Side-chain changes in a minibinder against a type I restriction enzyme R protein N-terminal domain

The binder covered a run of strands rich in lysine and aromatic residues, the start of a neighboring helix and several surrounding loops. This surface belonged to a Cytophagales protein containing a type I restriction enzyme R protein N-terminal domain, and the sequence used may be one domain of it. All structures were generated by a model, and effects on binding were predicted by scoring them rather than measured.

Target sequence: MMQPIADLTLQFPPYDYKLKKKDGKLYIFDSIAKKYRLLSPEEWVRQHCLQYITNHLQYPSGMIQIEGGIIVNQLQRRSDIQIFAKDGTVFMVIECKAPHVKLTEITWQQISQYQKQINSKYLVLTNGLETKLLEIDLLHQKTNTLTHFPIYS

Starting binder sequence: SRRRLRRLIRRVEKYIGDAIAESSSSEEEIDDDDEDGEEVSAPMKQLVHVYFSLRALLPQALRSSSSSSDELEKRIDEYEEKVDRLIELL

Structure prediction before any mutation:
Amino acid sequence: MMQPIADLTLQFPPYDYKLKKKDGKLYIFDSIAKKYRLLSPEEWVRQHCLQYITNHLQYPSGMIQIEGGIIVNQLQRRSDIQIFAKDGTVFMVIECKAPHVKLTEITWQQISQYQKQINSKYLVLTNGLETKLLEIDLLHQKTNTLTHFPIYS
Amino acid sequence: SRRRLRRLIRRVEKYIGDAIAESSSSEEEIDDDDEDGEEVSAPMKQLVHVYFSLRALLPQALRSSSSSSDELEKRIDEYEEKVDRLIELL
Repeated sequence: MMQPIADLTLQFPPYDYKLKKKDGKLYIFDSIAKKYRLLSPEEWVRQHCLQYITNHLQYPSGMIQIEGGIIVNQLQRRSDIQIFAKDGTVFMVIECKAPHVKLTEITWQQISQYQKQINSKYLVLTNGLETKLLEIDLLHQKTNTLTHFPIYS
Repeated sequence: SRRRLRRLIRRVEKYIGDAIAESSSSEEEIDDDDEDGEEVSAPMKQLVHVYFSLRALLPQALRSSSSSSDELEKRIDEYEEKVDRLIELL
């Protein structure tokens, strides 16, 4: 009984992540981008989420992009996970937050503004402790709340 | 308790220093083959895991008046023992 006590605090399972240290800072490996990203609470959540959707849910890694093509403003670049469908449309966008950030209610107005920038079938918000999964129904101007990640299609 | 959890987090922070960034400038990156980057030791890697686990517990401890404070104290005890062992391996 010498195994460490593993406590799954995040909703995403633990995995064998890679770390590097440079100039006193820690970096975590991003297998999609093939580079080490500065480690922060938000990046920790993002990398665990990426691992979950690719390895447990079998989302194709070749369809996943981080920070690709989205510019919110000059001072802030989004580090969202974007998953593309086979037809080139956006299947899902995942916005990752640090665990201490409380997920707020999202109004249809906020969602419709977001959809003008990225029109996705699913929108996911997660801080690793809580995850809100939304299916976007633009026709009826509403969202449907999901309890599980959808199957990639 | 909340105070005990915060003290344990600060104790771990002494060993990982300011190596964990705040999220606002998280676009910094290094290449996979960067020669100056150092591999992180197994005990340090586990300590980083413990750090984030403890940080994740803090919102839960603050959010409620500890409806199961015995359970929280037990988890803190387990993490503290793990921290003690990991520090000895550093």

The 90-residue binder laid a long acidic loop along the target's strands and set its second helix against target Tyr17, Leu19 and Trp44. Each step changed the reference, meaning the best design so far, and was compared with it.

Step 1 put threonine in place of Ser23 in the binder's long loop, and predicted binding was essentially unchanged. Serine had only grazed target Ser40, and the extra methyl group added just a glancing contact with target Leu38. Binder Arg75 lost its salt bridge to target Asp7 without evident cost. The starting design remained the reference.

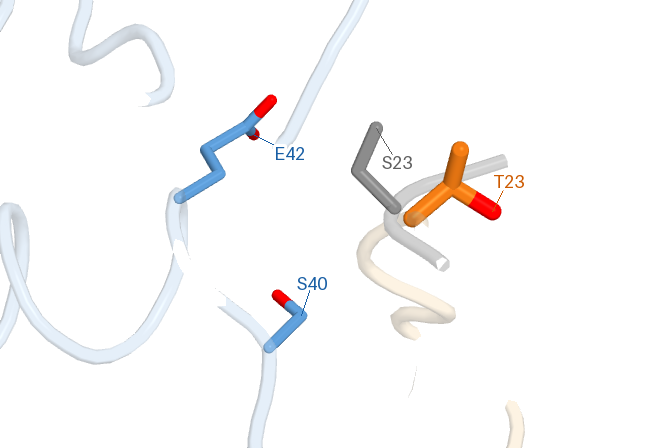
Threonine in place of binder Ser23 near target Ser40 and Glu42, with the old side chain gray, the new one orange and target residues blue. Only one of the repeated predictions is pictured each time, with dashes for its possible hydrogen bonds; the text follows the consensus of the predictions, so the two can differ.

Step 2 combined methionine in place of loop residue Glu22 with tryptophan in place of Phe52 in the second helix. The modelled interface deteriorated sharply, and both were discarded. Position 22 had no lasting contact either way. Phenylalanine had nestled against target Leu39, Ser40, Pro41 and Trp44, whereas tryptophan exchanged Leu39 for Leu8, and binder Ala19 lost its backbone hydrogen bond to target Leu26. The larger ring may have displaced the loop, although neither change was tested alone.

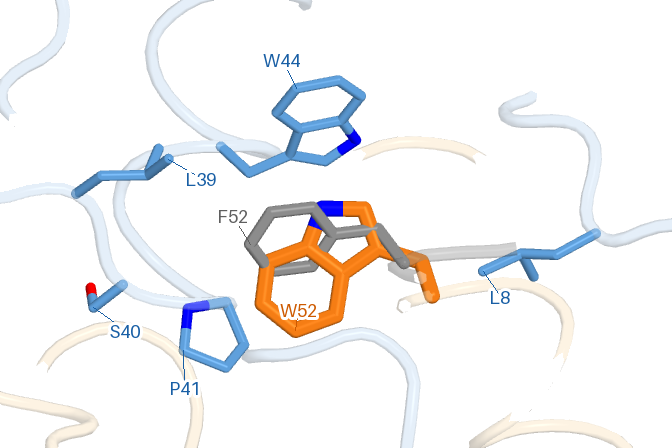
Tryptophan in place of binder Phe52, with target Leu8, Leu39, Ser40, Pro41 and Trp44.

With arginine in place of His49 in the second helix, step 3 was predicted to bind more tightly. Histidine had rested against target Trp44 alone, while arginine also reached Pro14 and Tyr17. Its long chain and flat charged tip suit aromatic surfaces, and the wider coverage probably explained the gain. This design became the reference.

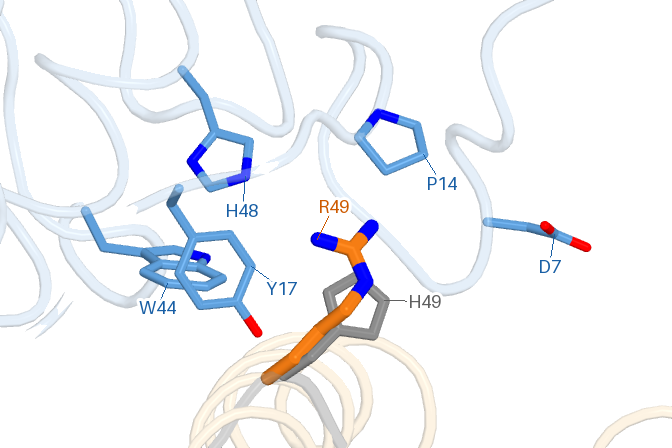
Arginine in place of binder His49, with target Pro14, Tyr17 and Trp44.

Step 4, serine in place of loop residue Ala19, was level with the reference by the score. Serine kept the contacts with target Lys25 and Leu26, and its hydroxyl added a hydrogen bond to the backbone of Gly24. That bond may merely have replaced one with water. The change was not retained.

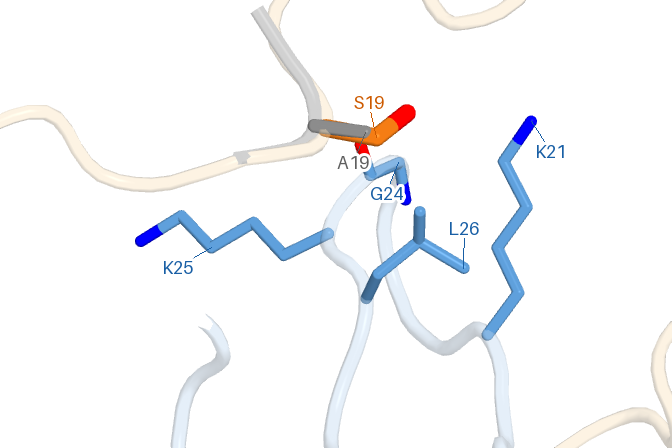
Serine in place of binder Ala19, with target Gly24, Lys25 and Leu26.

In step 5, aspartate in place of both Glu28 in the loop and Ala56 in the second helix left the modelled interface about as good as before. The shorter Asp28 gave up a salt bridge to target Lys25, hydrogen-bonded to Tyr27 and preserved the backbone bond with Leu38. Asp56 settled against target Thr9, Pro99 and Leu129, where alanine had made only faint contact. Gains and losses may have cancelled, and the reference stood.

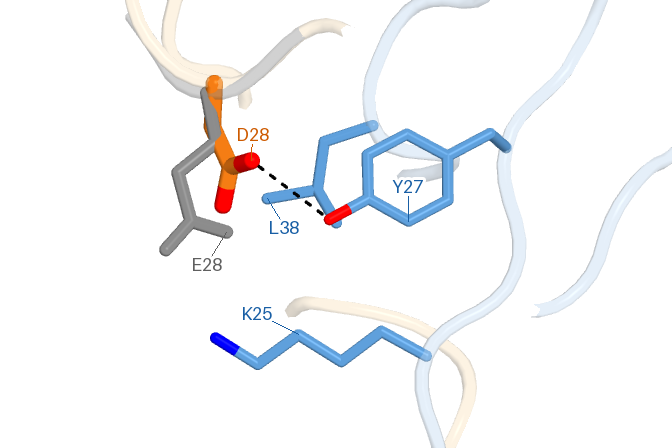
Aspartate in place of binder Glu28, with target Lys25, Tyr27 and Leu38.

Step 6 placed glutamate in place of loop residue Asp36 and, in the second helix, lysine in place of Ser53 and asparagine in place of Arg55. The design was predicted to bind more weakly and was dropped. Glu36 gained a salt bridge to target Lys22, and Lys53 leaned on Thr9. Asn55 lost arginine's light contact with target Pro41 and His100, and binder Asp34 no longer lay against Lys22. These contacts did not clearly explain the decline.

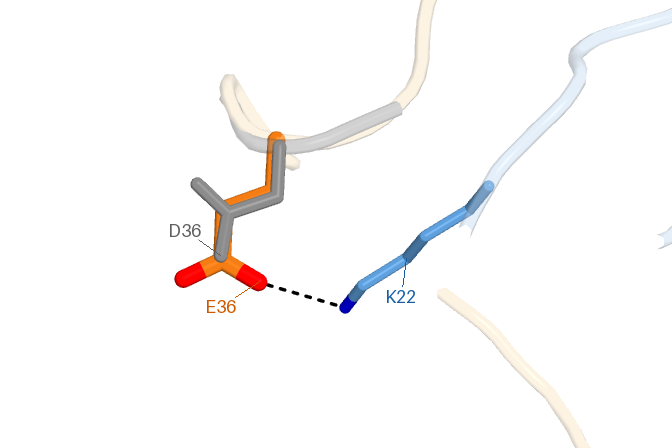
Glutamate in place of binder Asp36, with target Lys22.

Isoleucine in place of loop residue Glu27 and glutamine in place of helical Arg55 made no appreciable difference to the score in step 7. Glu27 had lacked a partner, and isoleucine only brushed target Gly69. Gln55 made no lasting contact, suggesting that the arginine had contributed little. Neither was kept.

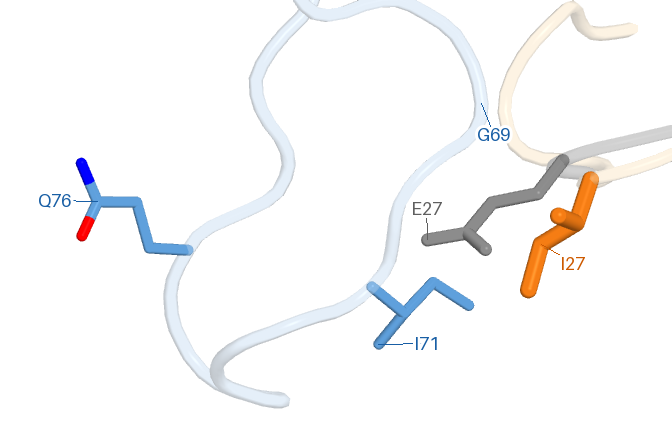
Isoleucine in place of binder Glu27, with target Gly69, Ile71 and Gln76.

Step 8 introduced leucine in place of Glu28 and phenylalanine in place of Val40 in the loop, with lysine in place of Arg63 in the second helix. It was far inferior by the score and was discarded. Leu28 lost both the salt bridge to target Lys25 and the backbone bond with Leu38. Phe40 stayed on target Leu19 but left Lys20 for Lys21 and Leu26, while position 63 remained unengaged. Binder Ile20 and Arg49 also lost contact with target Leu39 and Tyr17, respectively. The loop may have been unseated, but no single change could be blamed.

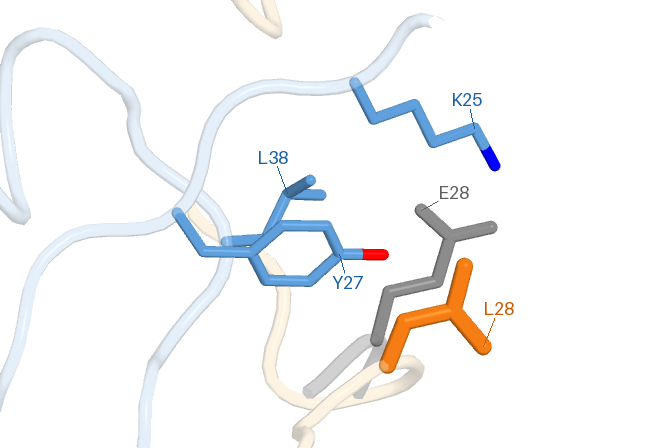
Leucine in place of binder Glu28, with target Lys25, Tyr27 and Leu38.

Step 9 used lysine in place of Leu57 in the second helix and tyrosine in place of Arg75 in the third, and predicted binding held steady. Both original side chains had lain against target Leu8, and neither replacement stayed on the target, so that patch appeared dispensable. The reference was unchanged.

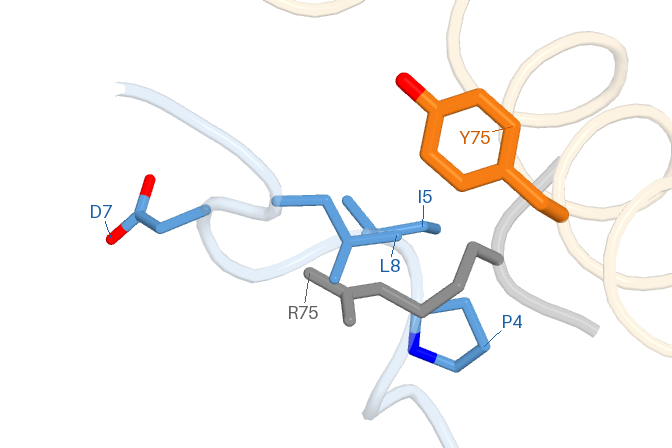
Tyrosine in place of binder Arg75, with target Pro4, Ile5, Asp7 and Leu8.

For step 10, arginine in place of loop residues Ser26 and Glu28, with glutamate in place of helical Arg63, gave a comparable modelled interface. Arg26, where serine had skimmed target Leu38, formed salt bridges with Glu67 and Asp80 but approached the positive Arg46. Arg28 lost the target Lys25 salt bridge yet kept the backbone bond with Leu38, and Glu63 paired with target Lys102. Exposed charge pairs often yield little because water competes for them. None of these changes was carried forward.

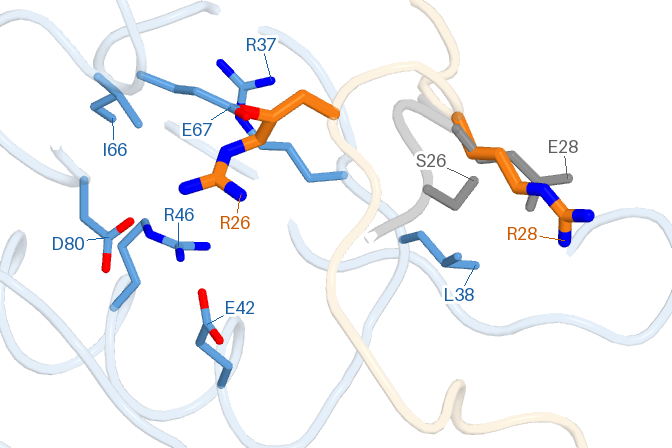
Arginine in place of binder Ser26 and Glu28, with target Leu38, Arg46, Glu67 and Asp80.

Step 11 paired serine in place of loop residue Ala19 with isoleucine in place of Pro59 in the second helix. The modelled interface improved, and this became the reference. Ser19 again bonded to the backbone of target Gly24. Proline had made no persistent contact in the preceding reference, whereas isoleucine covered target Pro99, His100 and Leu129. Since serine alone had been neutral in step 4, the gain probably came from the branched hydrocarbon meeting this largely nonpolar patch, perhaps aided by removing a proline from a helix.

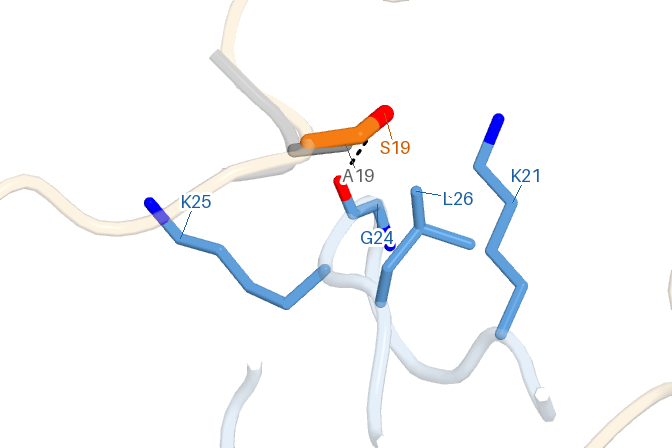
Serine in place of binder Ala19, with target Gly24, Lys25 and Leu26.

Alanine in place of Ser64, just beyond the second helix, left predicted binding about the same in step 12. Neither residue engaged the target, and serine was kept.

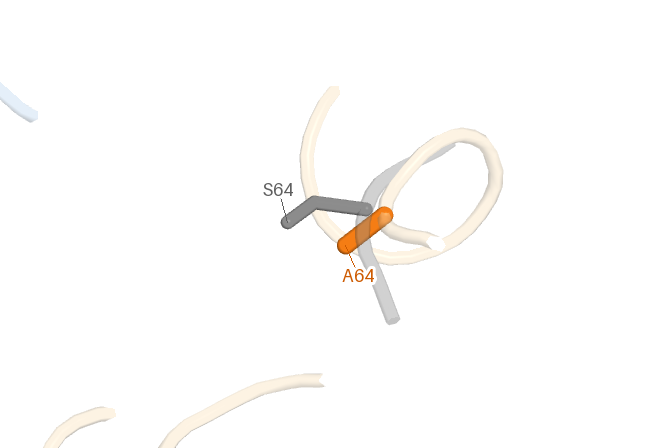
Alanine in place of binder Ser64, with no target residue close enough to be drawn.

Step 13 brought together aspartate in place of Glu28 and alanine in place of Gly37 in the loop, and aspartate in place of helical Ala56. The design was superior by the score and became the reference. Asp28 lost a hydrogen bond to target Tyr27 but held the backbone bond with Leu38, and Asp56 again met Thr9, Pro99 and Leu129. Alanine rested on target Lys20, which glycine had only skimmed, and binder Asp32 gained a salt bridge to that lysine. The two aspartates had been neutral in step 5, so alanine may have steadied the loop, but the reference had changed since then and the credit remained uncertain.

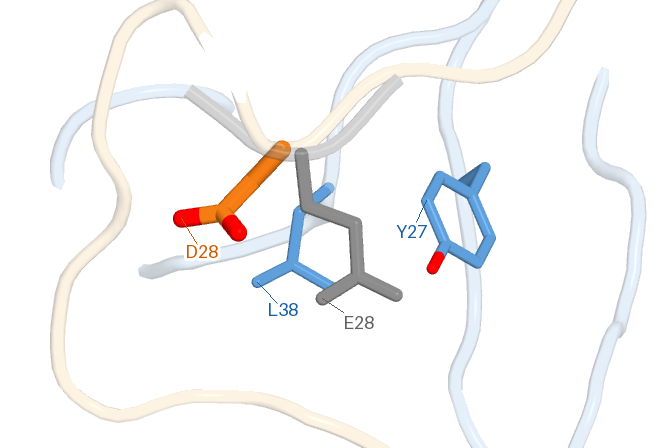
Aspartate in place of binder Glu28, with target Tyr27 and Leu38.

In step 14, valine in place of loop residue Glu29 was predicted to bind about as tightly as the reference. Salt bridges to target Lys35 and Arg37 gave way to nonpolar contact with the same residues, whose long hydrocarbon stems may have offered an equivalent surface. Glutamate was retained.

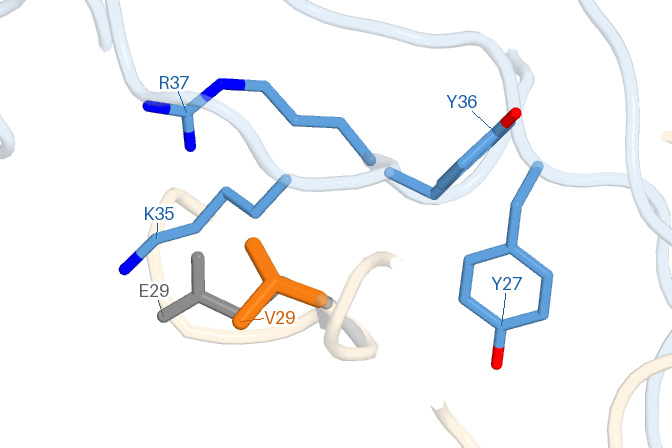
Valine in place of binder Glu29, with target Lys35 and Arg37.

Step 15, with aspartate in place of loop residue Glu38 and threonine in place of helical Arg49, scored much like the reference and was not adopted. The backbone bond from position 38 to target Lys21 survived. Threonine gave up target Pro14 and Trp44 but touched Ile5 and hydrogen-bonded to Tyr17. Reaching Tyr17, which histidine had not done, may therefore have mattered more than arginine's charge.

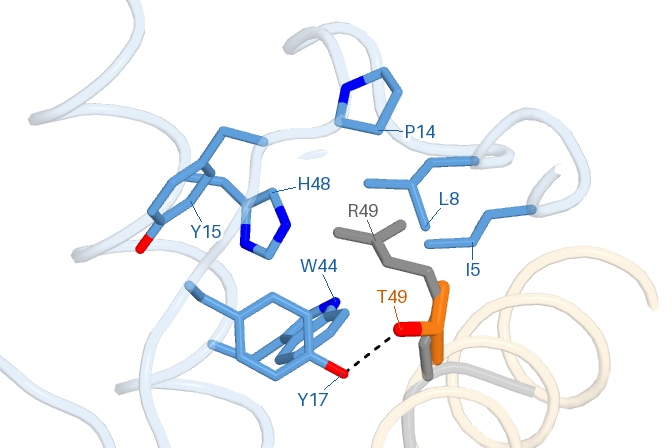
Threonine in place of binder Arg49, with target Ile5, Pro14, Tyr17 and Trp44.

Step 16 set phenylalanine in place of Ile30 and glycine in place of Asp31 in the loop, and the modelled interface neither improved nor deteriorated. Phenylalanine kept the contacts with target Lys22, Tyr27 and Tyr36, including the backbone bond to Tyr36, and added Lys20. Position 31 remained peripheral. The site apparently accepted either hydrophobic side chain, and the reference stood.

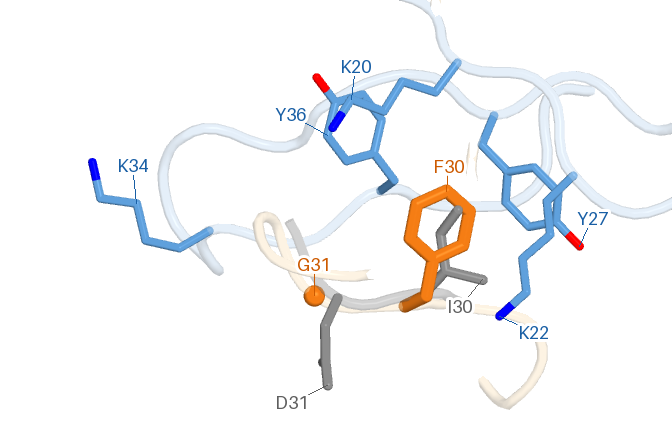
Phenylalanine and glycine in place of binder Ile30 and Asp31, with target Lys20, Lys22, Tyr27, Lys34 and Tyr36.

The best design overall was that of step 13, carrying Ser19, Asp28, Ala37, Arg49, Asp56 and Ile59. It was predicted to bind far more tightly than the start, and its interface was modelled with confidence.

Final binder sequence: SRRRLRRLIRRVEKYIGDSIAESSSSEDEIDDDDEDAEEVSAPMKQLVRVYFSLRDLLIQALRSSSSSSDELEKRIDEYEEKVDRLIELL

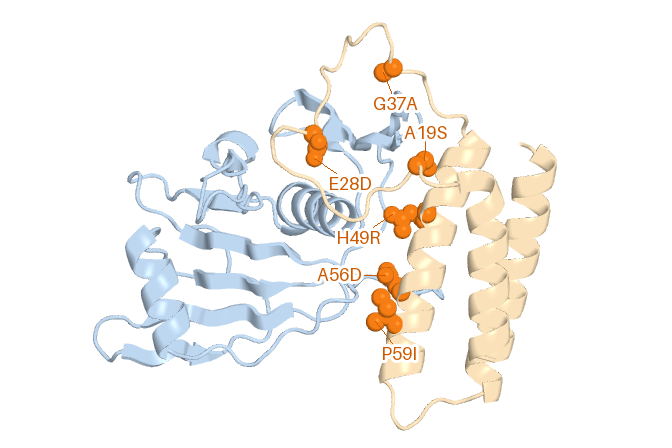
The final complex, with the target pale blue, the binder pale orange and side chains that differ from the start as orange spheres.

Overall, the predictions favored a loop held by backbone hydrogen bonds from binder positions 19, 21, 28, 30 and 38 to target Leu26, Leu39, Leu38, Tyr36 and Lys21, respectively. The best design supported it with a hydrophobic residue at 30, alanine at 37, valine at 40 and aspartates at 32 and 34 facing target Lys20 and Lys22. On the second helix, the predictions favored keeping phenylalanine at 52 beside target Trp44, a side chain at 49 that reached Tyr17, such as arginine or threonine, and isoleucine at 59 against Pro99, His100 and Leu129. Extra surface salt bridges brought no evident benefit. The combinations to avoid were those containing tryptophan at 52, or leucine at 28 with phenylalanine at 40, both of which cost the modelled loop a backbone bond to the target.